The starting design is a 72-residue helical minibinder, and its target is a CENP-V/GFA domain-containing protein from Gammaproteobacteria. Every structure and every effect on binding described here comes from computation, not experiment.

Target sequence: MDQANQIEGGCQCGAVRYVVTGDPVVAAICHCSMCRRASAAPSVAWAMYPEGQVRFSKAPLKIYASSPEAQRGFCEVCGTQISFTASFLPGLIDITIGSLDDPEAVPPVLHSWHSKHLSWAEYADTLPRHPKLPPFE

Starting design: QPFLSPEKIRQIRALLSQMSEEDRKQAERLLEAIAEKEEESPFLDKAAIALIYYVGKKNKELARKIAEILFQ

Modelled complex:
Amino acid sequence: MDQANQIEGGCQCGAVRYVVTGDPVVAAICHCSMCRRASAAPSVAWAMYPEGQVRFSKAPLKIYASSPEAQRGFCEVCGTQISFTASFLPGLIDITIGSLDDPEAVPPVLHSWHSKHLSWAEYADTLPRHPKLPPFE
Amino acid sequence: QPFLSPEKIRQIRALLSQMSEEDRKQAERLLEAIAEKEEESPFLDKAAIALIYYVGKKNKELARKIAEILFQ
């Protein structure tokens, strides 16, 4: 039996469900304007996985091609934003941590595009805050 | 202007050769995606983070060397 950690998630209404196995490549909070607009939120927490670690069930995601390179998946019934995929991330899929049943299971380890953060939406953590591209420490 | 010079691409590819074949192939796909980008591409951060952290899951010191080259 596979003993890899399995966690589940899905949209608000239950029409879209998914299972994630194993650890993410990275989990990060993105402050860029595109993430902010797509989710109508000050920032978005993402967990990036190899595509083979994520299995969708029930209804498929509706896809918005946000650019020639990038696609955002969401529930067409309730609007919950679930995924980001792109040609510059071959074999990888970003999953919104907020759509996990237990978002505490995948804590972010950095903030990206922090130079774009909204001054009234501060996080209390002491994680690295990269203005744009993070150096690896 | 391309984000990575041919010299930086060669340096990073040489570092990736230390990885197993399976891990190297995936890391090279990520490097190739970065190599196609201009300096001011809006998605450079995601591509760079993906490469660095993918490598770092297997070899943290190798990931540090790659990050240094990417941002020098």

The binder's second helix lies along a target loop, with Arg29, Leu30 and Ala33 against the stretch from target Phe88 to Leu92, and Gln26 hydrogen bonding to the backbone of target Pro90. In the binder loop that follows, Lys37 and Glu40 form salt bridges with target Glu69 and Lys132, respectively.

The third helix runs across the site. Near its start, Phe43 and Lys46 meet target Phe88, Lys46 pairs with target Asp94, and Asp45 hydrogen bonds to target Trp113. Farther along, Ile49, Ala50, Tyr53 and Tyr54 cover a nonpolar surface that includes target Val25, Val26, Met48 and Leu110. From the fourth helix, Phe71 rests on the target's tail, Leu133 to Pro135. Each variant mutates the running best, initially this design, and is compared with it.

Q: What does Q26L do in the binder's second helix?

A: Predicted binding is weaker, and the variant is set aside. Gln26 hydrogen bonds to the backbone of target Pro90, whereas leucine lies against target Gly91 and Leu92 with no polar group to offer. Binder Lys37 also loses touch with target Phe88. The new nonpolar contact apparently does not repay the lost hydrogen bond.

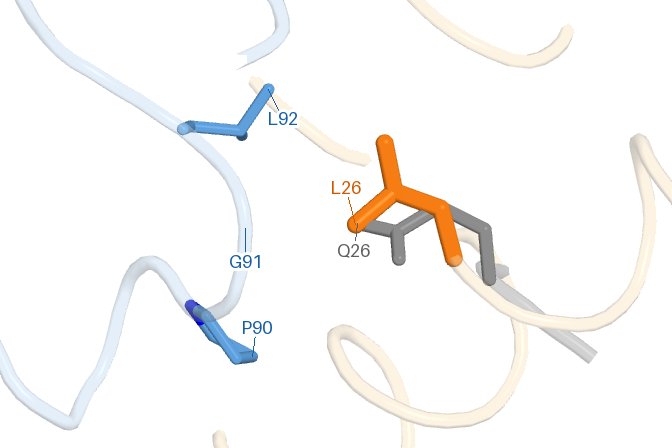
Q26L beside target Pro90, Gly91 and Leu92, with the old side chain in gray, the new one in orange and the target's residues in blue. Each close-up shows one of several predicted models, with close polar atoms joined by dashes; the text counts only contacts that most of the models share.

Q: How does the third helix take P42D + I52T?

A: The modelled interface deteriorates, so neither mutation is kept. Both positions gain contact: Asp42 leans on target Trp113, which the proline only grazes, and Thr52 reaches target Phe136, where isoleucine has no steady partner. However, binder Asp45 loses its hydrogen bond to Trp113, and binder Lys37 and Phe43 part from target Phe88 and Phe84, respectively. Those losses may outweigh the gains, though the two mutations cannot be judged separately.

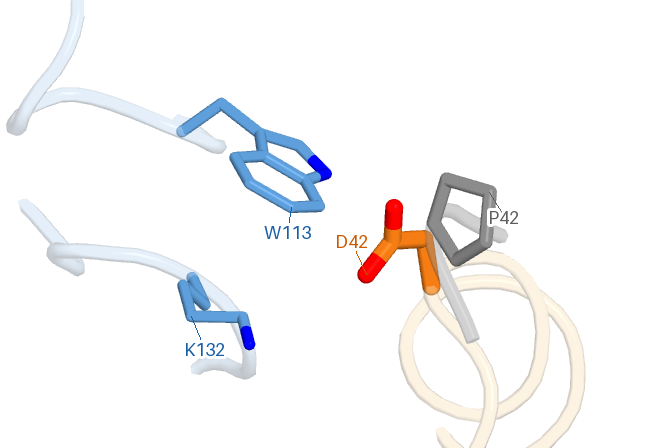
P42D with target Trp113 and Lys132.

Q: What about E39L + L44M, in the binder's middle loop and third helix?

A: The pair is computed to be unfavorable and is dropped. Position 39 has no steady target contact as glutamate or leucine, and methionine at 44 only brushes target Leu133, as leucine does. The contacts do not explain this result.

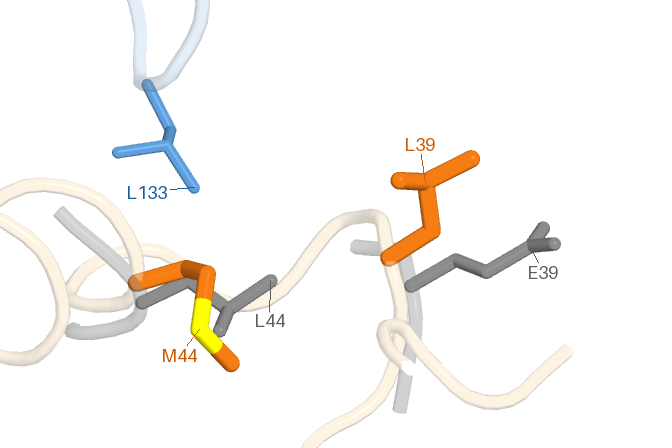
L44M and E39L with target Leu133.

Q: What happens with K46A, in the third helix?

A: Predicted binding is far weaker, and Lys46 stays. Lysine suits this spot in two ways: its hydrocarbon stem lies against target Phe84, Phe88 and Leu89, while its charged tip pairs with target Asp94. With alanine, no reliable binding pose emerges, so there are no new contacts to compare. The starting design seems to depend heavily on this side chain.

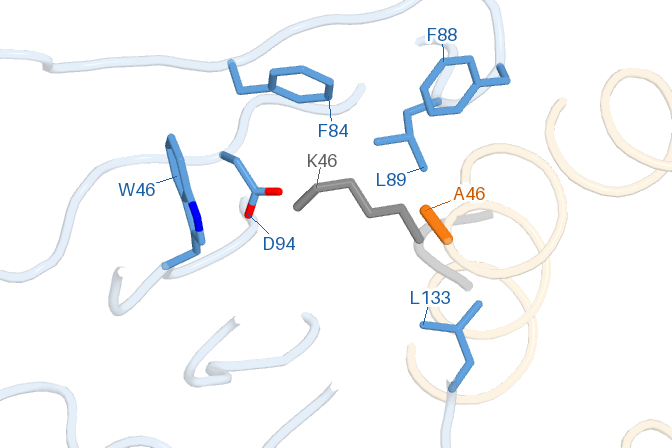
K46A with target Trp46, Phe84, Phe88, Leu89, Asp94 and Leu133.

Q: And F43H, one turn earlier in that helix?

A: The modelled interface is essentially unchanged, and the running best stands. Phe43 touches target Met34, Ala70, Phe84 and Phe88. Histidine retains only Phe88 among these, but its polar ring hydrogen bonds to target Glu69. A polar interaction may be able to stand in for broad nonpolar contact here.

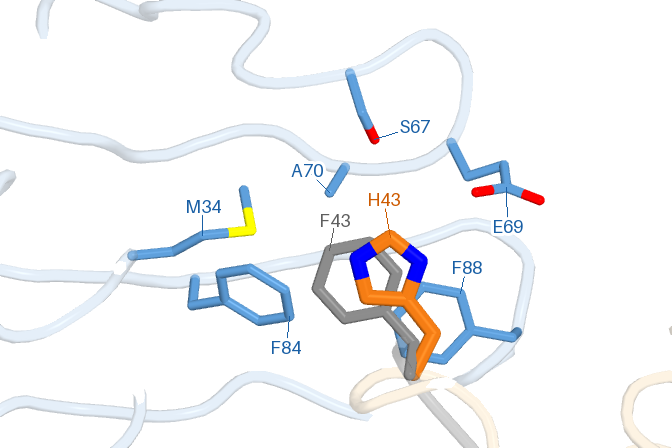
F43H with target Met34, Ser67, Glu69, Ala70, Phe84 and Phe88.

Q: What comes of E68S, in the fourth helix?

A: Predicted binding stays about level, and the mutation is not adopted. Neither glutamate nor serine holds a steady contact with the target, which probably explains why removing the charge matters so little.

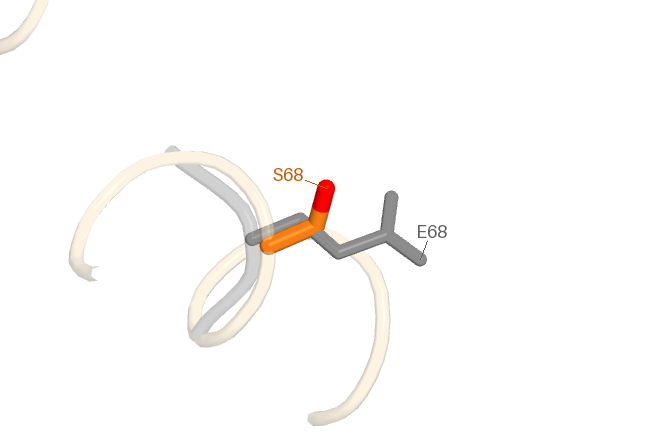
E68S, with no target residue close enough to be drawn.

Q: How does L30T + K57V fare, with mutations in the second and third helices?

A: It is computed to be roughly neutral and is not carried forward. Leu30 nestles against target Leu89, Pro90 and Leu92, while Thr30 instead hydrogen bonds to the backbone of target Phe88. Val57 gives up the lysine's contacts with target Pro24 and Val25.

The pose also shifts. Among other changes, binder Arg29 gains a hydrogen bond to the backbone of target Ser87, while binder Lys37 and Lys46 leave Phe88 and binder Ala50 leaves target Met48. Gains and losses appear to cancel, which says little about either mutation alone.

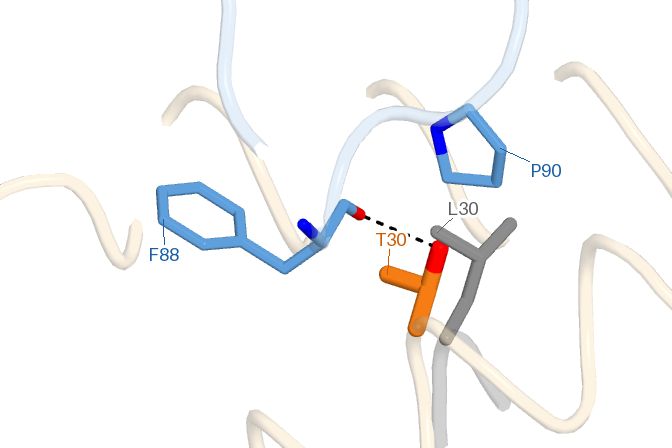
L30T with target Phe88 and Pro90, the old binder laid onto the new pose.

Q: What is the effect of K57E + R64F, in the third and fourth helices?

A: This pair gives weaker predicted binding and is discarded. Lys57 lies against target Pro24 and Val25, whereas Glu57 brings a negative charge close to target Asp23. Phe64 reaches target Phe136, where arginine has no steady contact. Repulsion between the acids is a plausible cause, but neither mutation is tested alone.

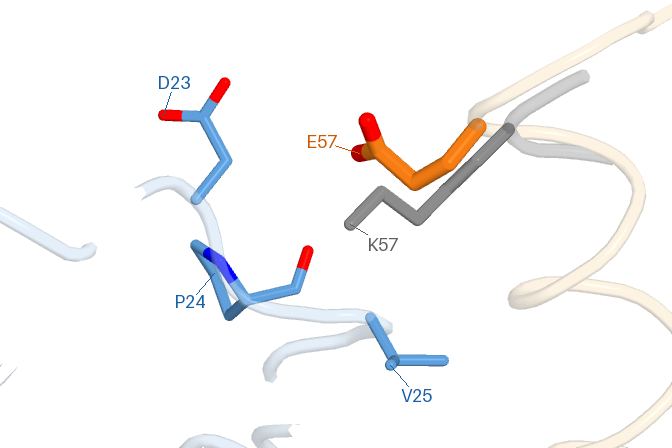
K57E with target Asp23, Pro24 and Val25.

Q: What does F3Y do near the binder's N-terminus?

A: The modelled interface deteriorates, and Phe3 remains. Either ring only skims target Leu133, so the differences lie elsewhere. Binder Pro42 and Ile49 gain contact with target Trp113 and Leu133, respectively, but binder Lys37 and Lys46 lose target Phe88, and binder Lys57 loses target Val25. The added hydroxyl may act indirectly by altering how the binder sits.

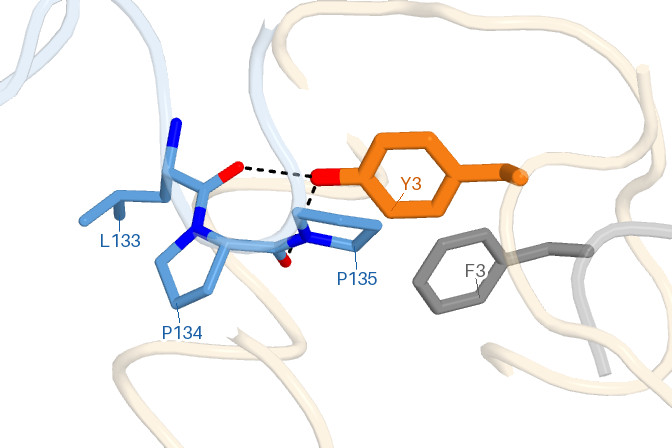
F3Y with target Leu133, Pro134 and Pro135.

Q: How does I49Y play out in the middle of the third helix?

A: It is computed to be unfavorable, so it is left behind. Ile49 touches target Val26 and Pro134. Tyrosine keeps Pro134, extends to target Leu110, Ser112 and Leu133, and hydrogen bonds to the backbone of target Lys132, but it leaves Val26. Losing that contact, or fitting a hydroxyl into mostly nonpolar surroundings, may cost more than the additions return.

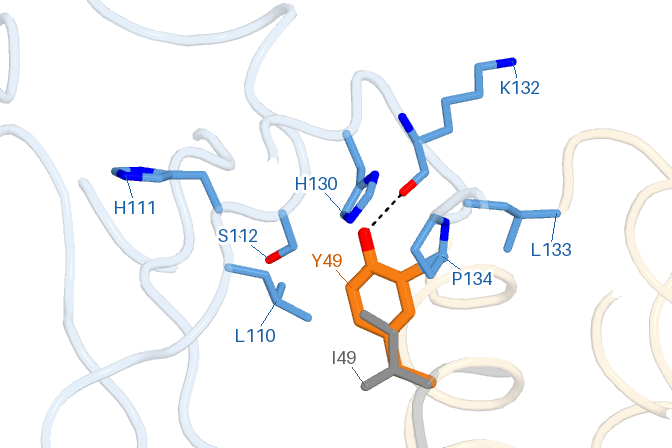
I49Y with target Leu110, His111, Ser112, His130, Lys132, Leu133 and Pro134.

Q: What follows from D45E, also in the third helix?

A: Predicted binding is stronger, and this variant becomes the running best. Asp45 hydrogen bonds to target Trp113 and touches both it and target Leu133. Glutamate, longer by a methylene, hydrogen bonds to the backbone of Trp113 and lies against that residue, target Ser112 and target Lys132.

Binder Pro42 also gains target Cys32 and Met34, and binder Glu40 settles against Lys132, although binder Leu30 loses target Pro90 and binder Phe43 loses target Phe84. Since the charge is the same, the benefit probably comes from reach.

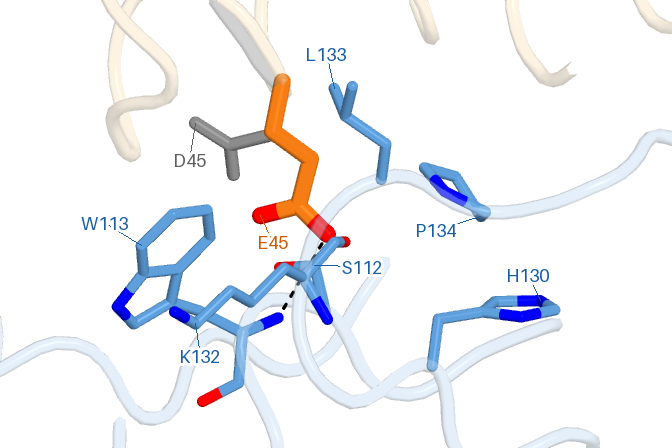
D45E with target Ser112, Trp113, His130, Lys132, Leu133 and Pro134.

Q: And A48I, one turn farther along?

A: The modelled interface improves, so Ile48 joins Glu45 in the running best. Alanine scarcely reaches target Leu133, while isoleucine sits firmly against it. Binder Leu30 regains target Pro90, and binder Glu40 no longer rests against target Lys132. The larger nonpolar side chain likely fills a gap beside the target's tail.

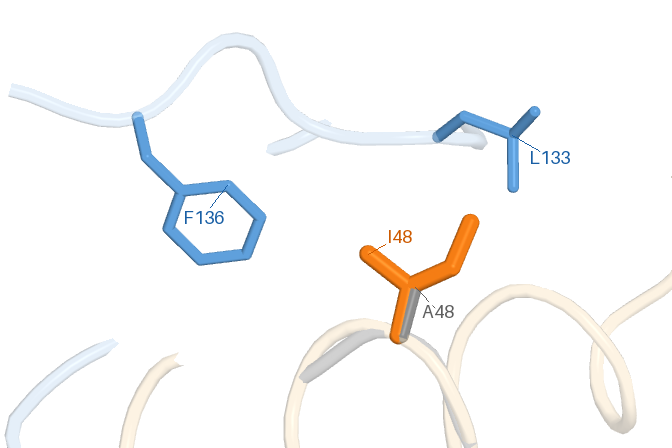
A48I with target Leu133 and Phe136.

Q: What does K60R bring to the fourth helix?

A: Predicted binding hardly moves, and the running best keeps Lys60. The mutation preserves the positive charge, and neither side chain has a steady target partner, so the interface presumably sees little difference.

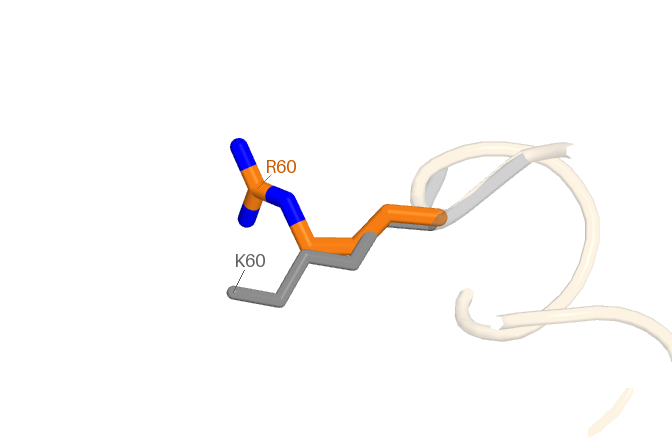
K60R, with no target residue close enough to be drawn.

Q: How does the design respond to Y53Q, in the third helix?

A: The mutation is computed to be unfavorable and is not retained. Tyr53 spans target Val25, Val26 and Leu110, while glutamine keeps the valines but loses Leu110. Binder Glu45 gains a hydrogen bond to target Trp113 and binder Ala47 meets target Phe88, but binder Glu40 loses target Leu133 and binder Pro42 loses target Cys32 and Met34. A broad ring seems to cover this nonpolar patch better than a slender amide.

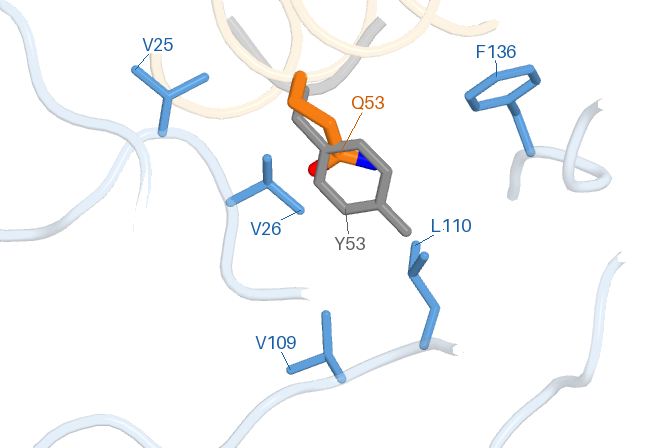
Y53Q with target Val25, Val26, Val109, Leu110 and Phe136.

Q: What happens when that helix carries F43Q + I49F?

A: Predicted binding is stronger, and both mutations enter the running best. Gln43 keeps target Phe88 but releases target Met34 and Ala70. At 49, isoleucine by now touches target Val26 and Leu110, whereas phenylalanine bridges Val26 to target Leu133 and Pro134.

Elsewhere, binder Glu45 forms a salt bridge with target Lys132, and binder Gln26 and Ala33 gain target Gly91 and Pro90, respectively. Binder Phe3 and Glu40 lose Leu133, and binder Lys37 loses Phe88. Unlike the earlier tyrosine, Phe49 keeps Val26 and carries no hydroxyl, which may help. Still, the background differs and the mutations arrive together, so neither can claim the credit.

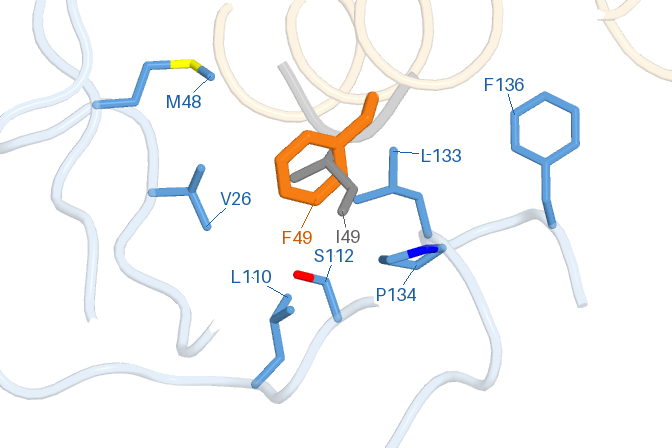
I49F with target Val26, Met48, Leu110, Ser112, Leu133, Pro134 and Phe136.

Q: What does K37N do in the binder's middle loop?

A: The modelled interface deteriorates, and Lys37 is kept. Lysine forms a salt bridge with target Glu69, while the shorter, uncharged asparagine finds no steady partner. Losing the charge pair is the likely reason.

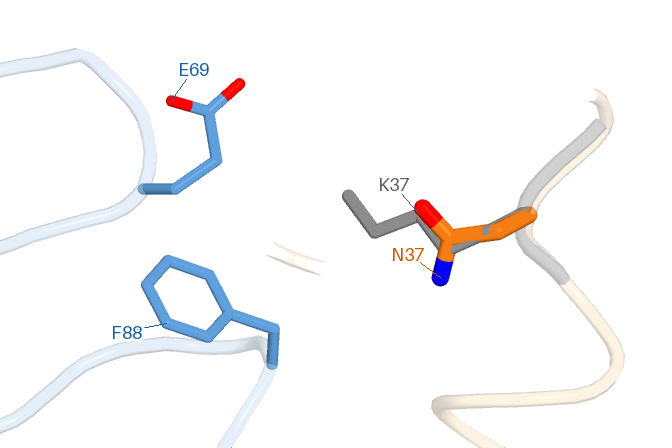
K37N with target Glu69 and Phe88.

Q: How does Q26L fare on the present running best?

A: Once again predicted binding is weaker, so Gln26 stays. Leucine keeps the glutamine's contact with target Gly91 and adds target Pro50, while binder Lys57 gains target Val25. Yet the hydrogen bond to the backbone of target Pro90 disappears. That loss is common to both backgrounds, which strengthens the inference that this position needs a hydrogen bond donor.

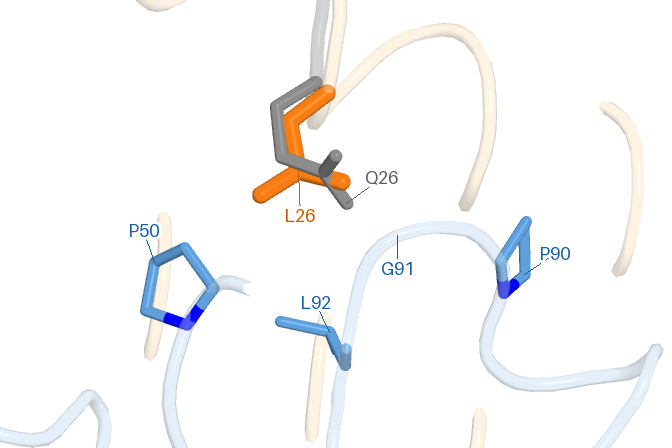
Q26L with target Pro50, Pro90, Gly91 and Leu92.

Q: And how does K46A fare on this running best?

A: Predicted binding is about the same, and the running best is unchanged. Lys46 touches target Phe88, Leu89 and Leu133 and pairs with target Asp94, while alanine keeps only Phe88. The same mutation causes a large predicted loss in the starting design. Perhaps the mutations adopted since then hold the pose well enough to make the lysine dispensable, so a residue's importance can depend on the rest of the interface.

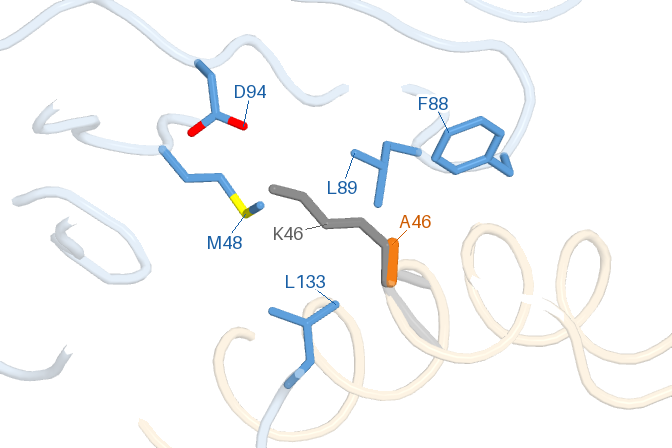
K46A with target Met48, Phe88, Leu89, Asp94 and Leu133.

The best design overall is F43Q + D45E + A48I + I49F, with far stronger predicted binding than the start and a confidently modelled interface.

Final design: QPFLSPEKIRQIRALLSQMSEEDRKQAERLLEAIAEKEEESPQLEKAIFALIYYVGKKNKELARKIAEILFQ

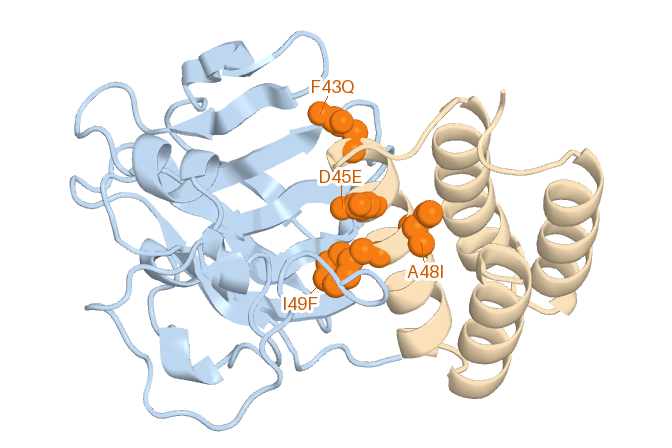
The whole final complex, with the target in pale blue, the binder in pale orange and the side chains that differ from the start as orange spheres.

For this target, the predictions favor a third helix that covers the nonpolar surface from target Val25 and Val26 to the tail at Leu133 to Phe136. That means a bulky nonpolar residue at binder position 48 and aromatic rings at 49 and 53, supported by Ala50, Ile52, Tyr54 and the fourth helix's Phe71. In the final model, Ile48 lies against target Phe136, and Phe49, adopted together with Gln43, links target Val26 to the tail. On the other side, binder Leu30 and Ala33 cover the target loop around Phe88 and Pro90, while position 43 tolerates a polar side chain.

Around this core, the predictions favor polar groups that reach specific partners: binder Gln26 for the backbone of target Pro90, binder Lys37 for target Glu69, and glutamate at binder position 45 for target Lys132. Binder Lys46, paired with target Asp94, appears critical in the starting design and replaceable in the final one. The models argue against leucine at binder position 26, asparagine at 37, tyrosine at 3 or 49, glutamine at 53 and, less certainly, an acid at 57 near target Asp23. They also show that added contacts alone do not guarantee stronger predicted binding.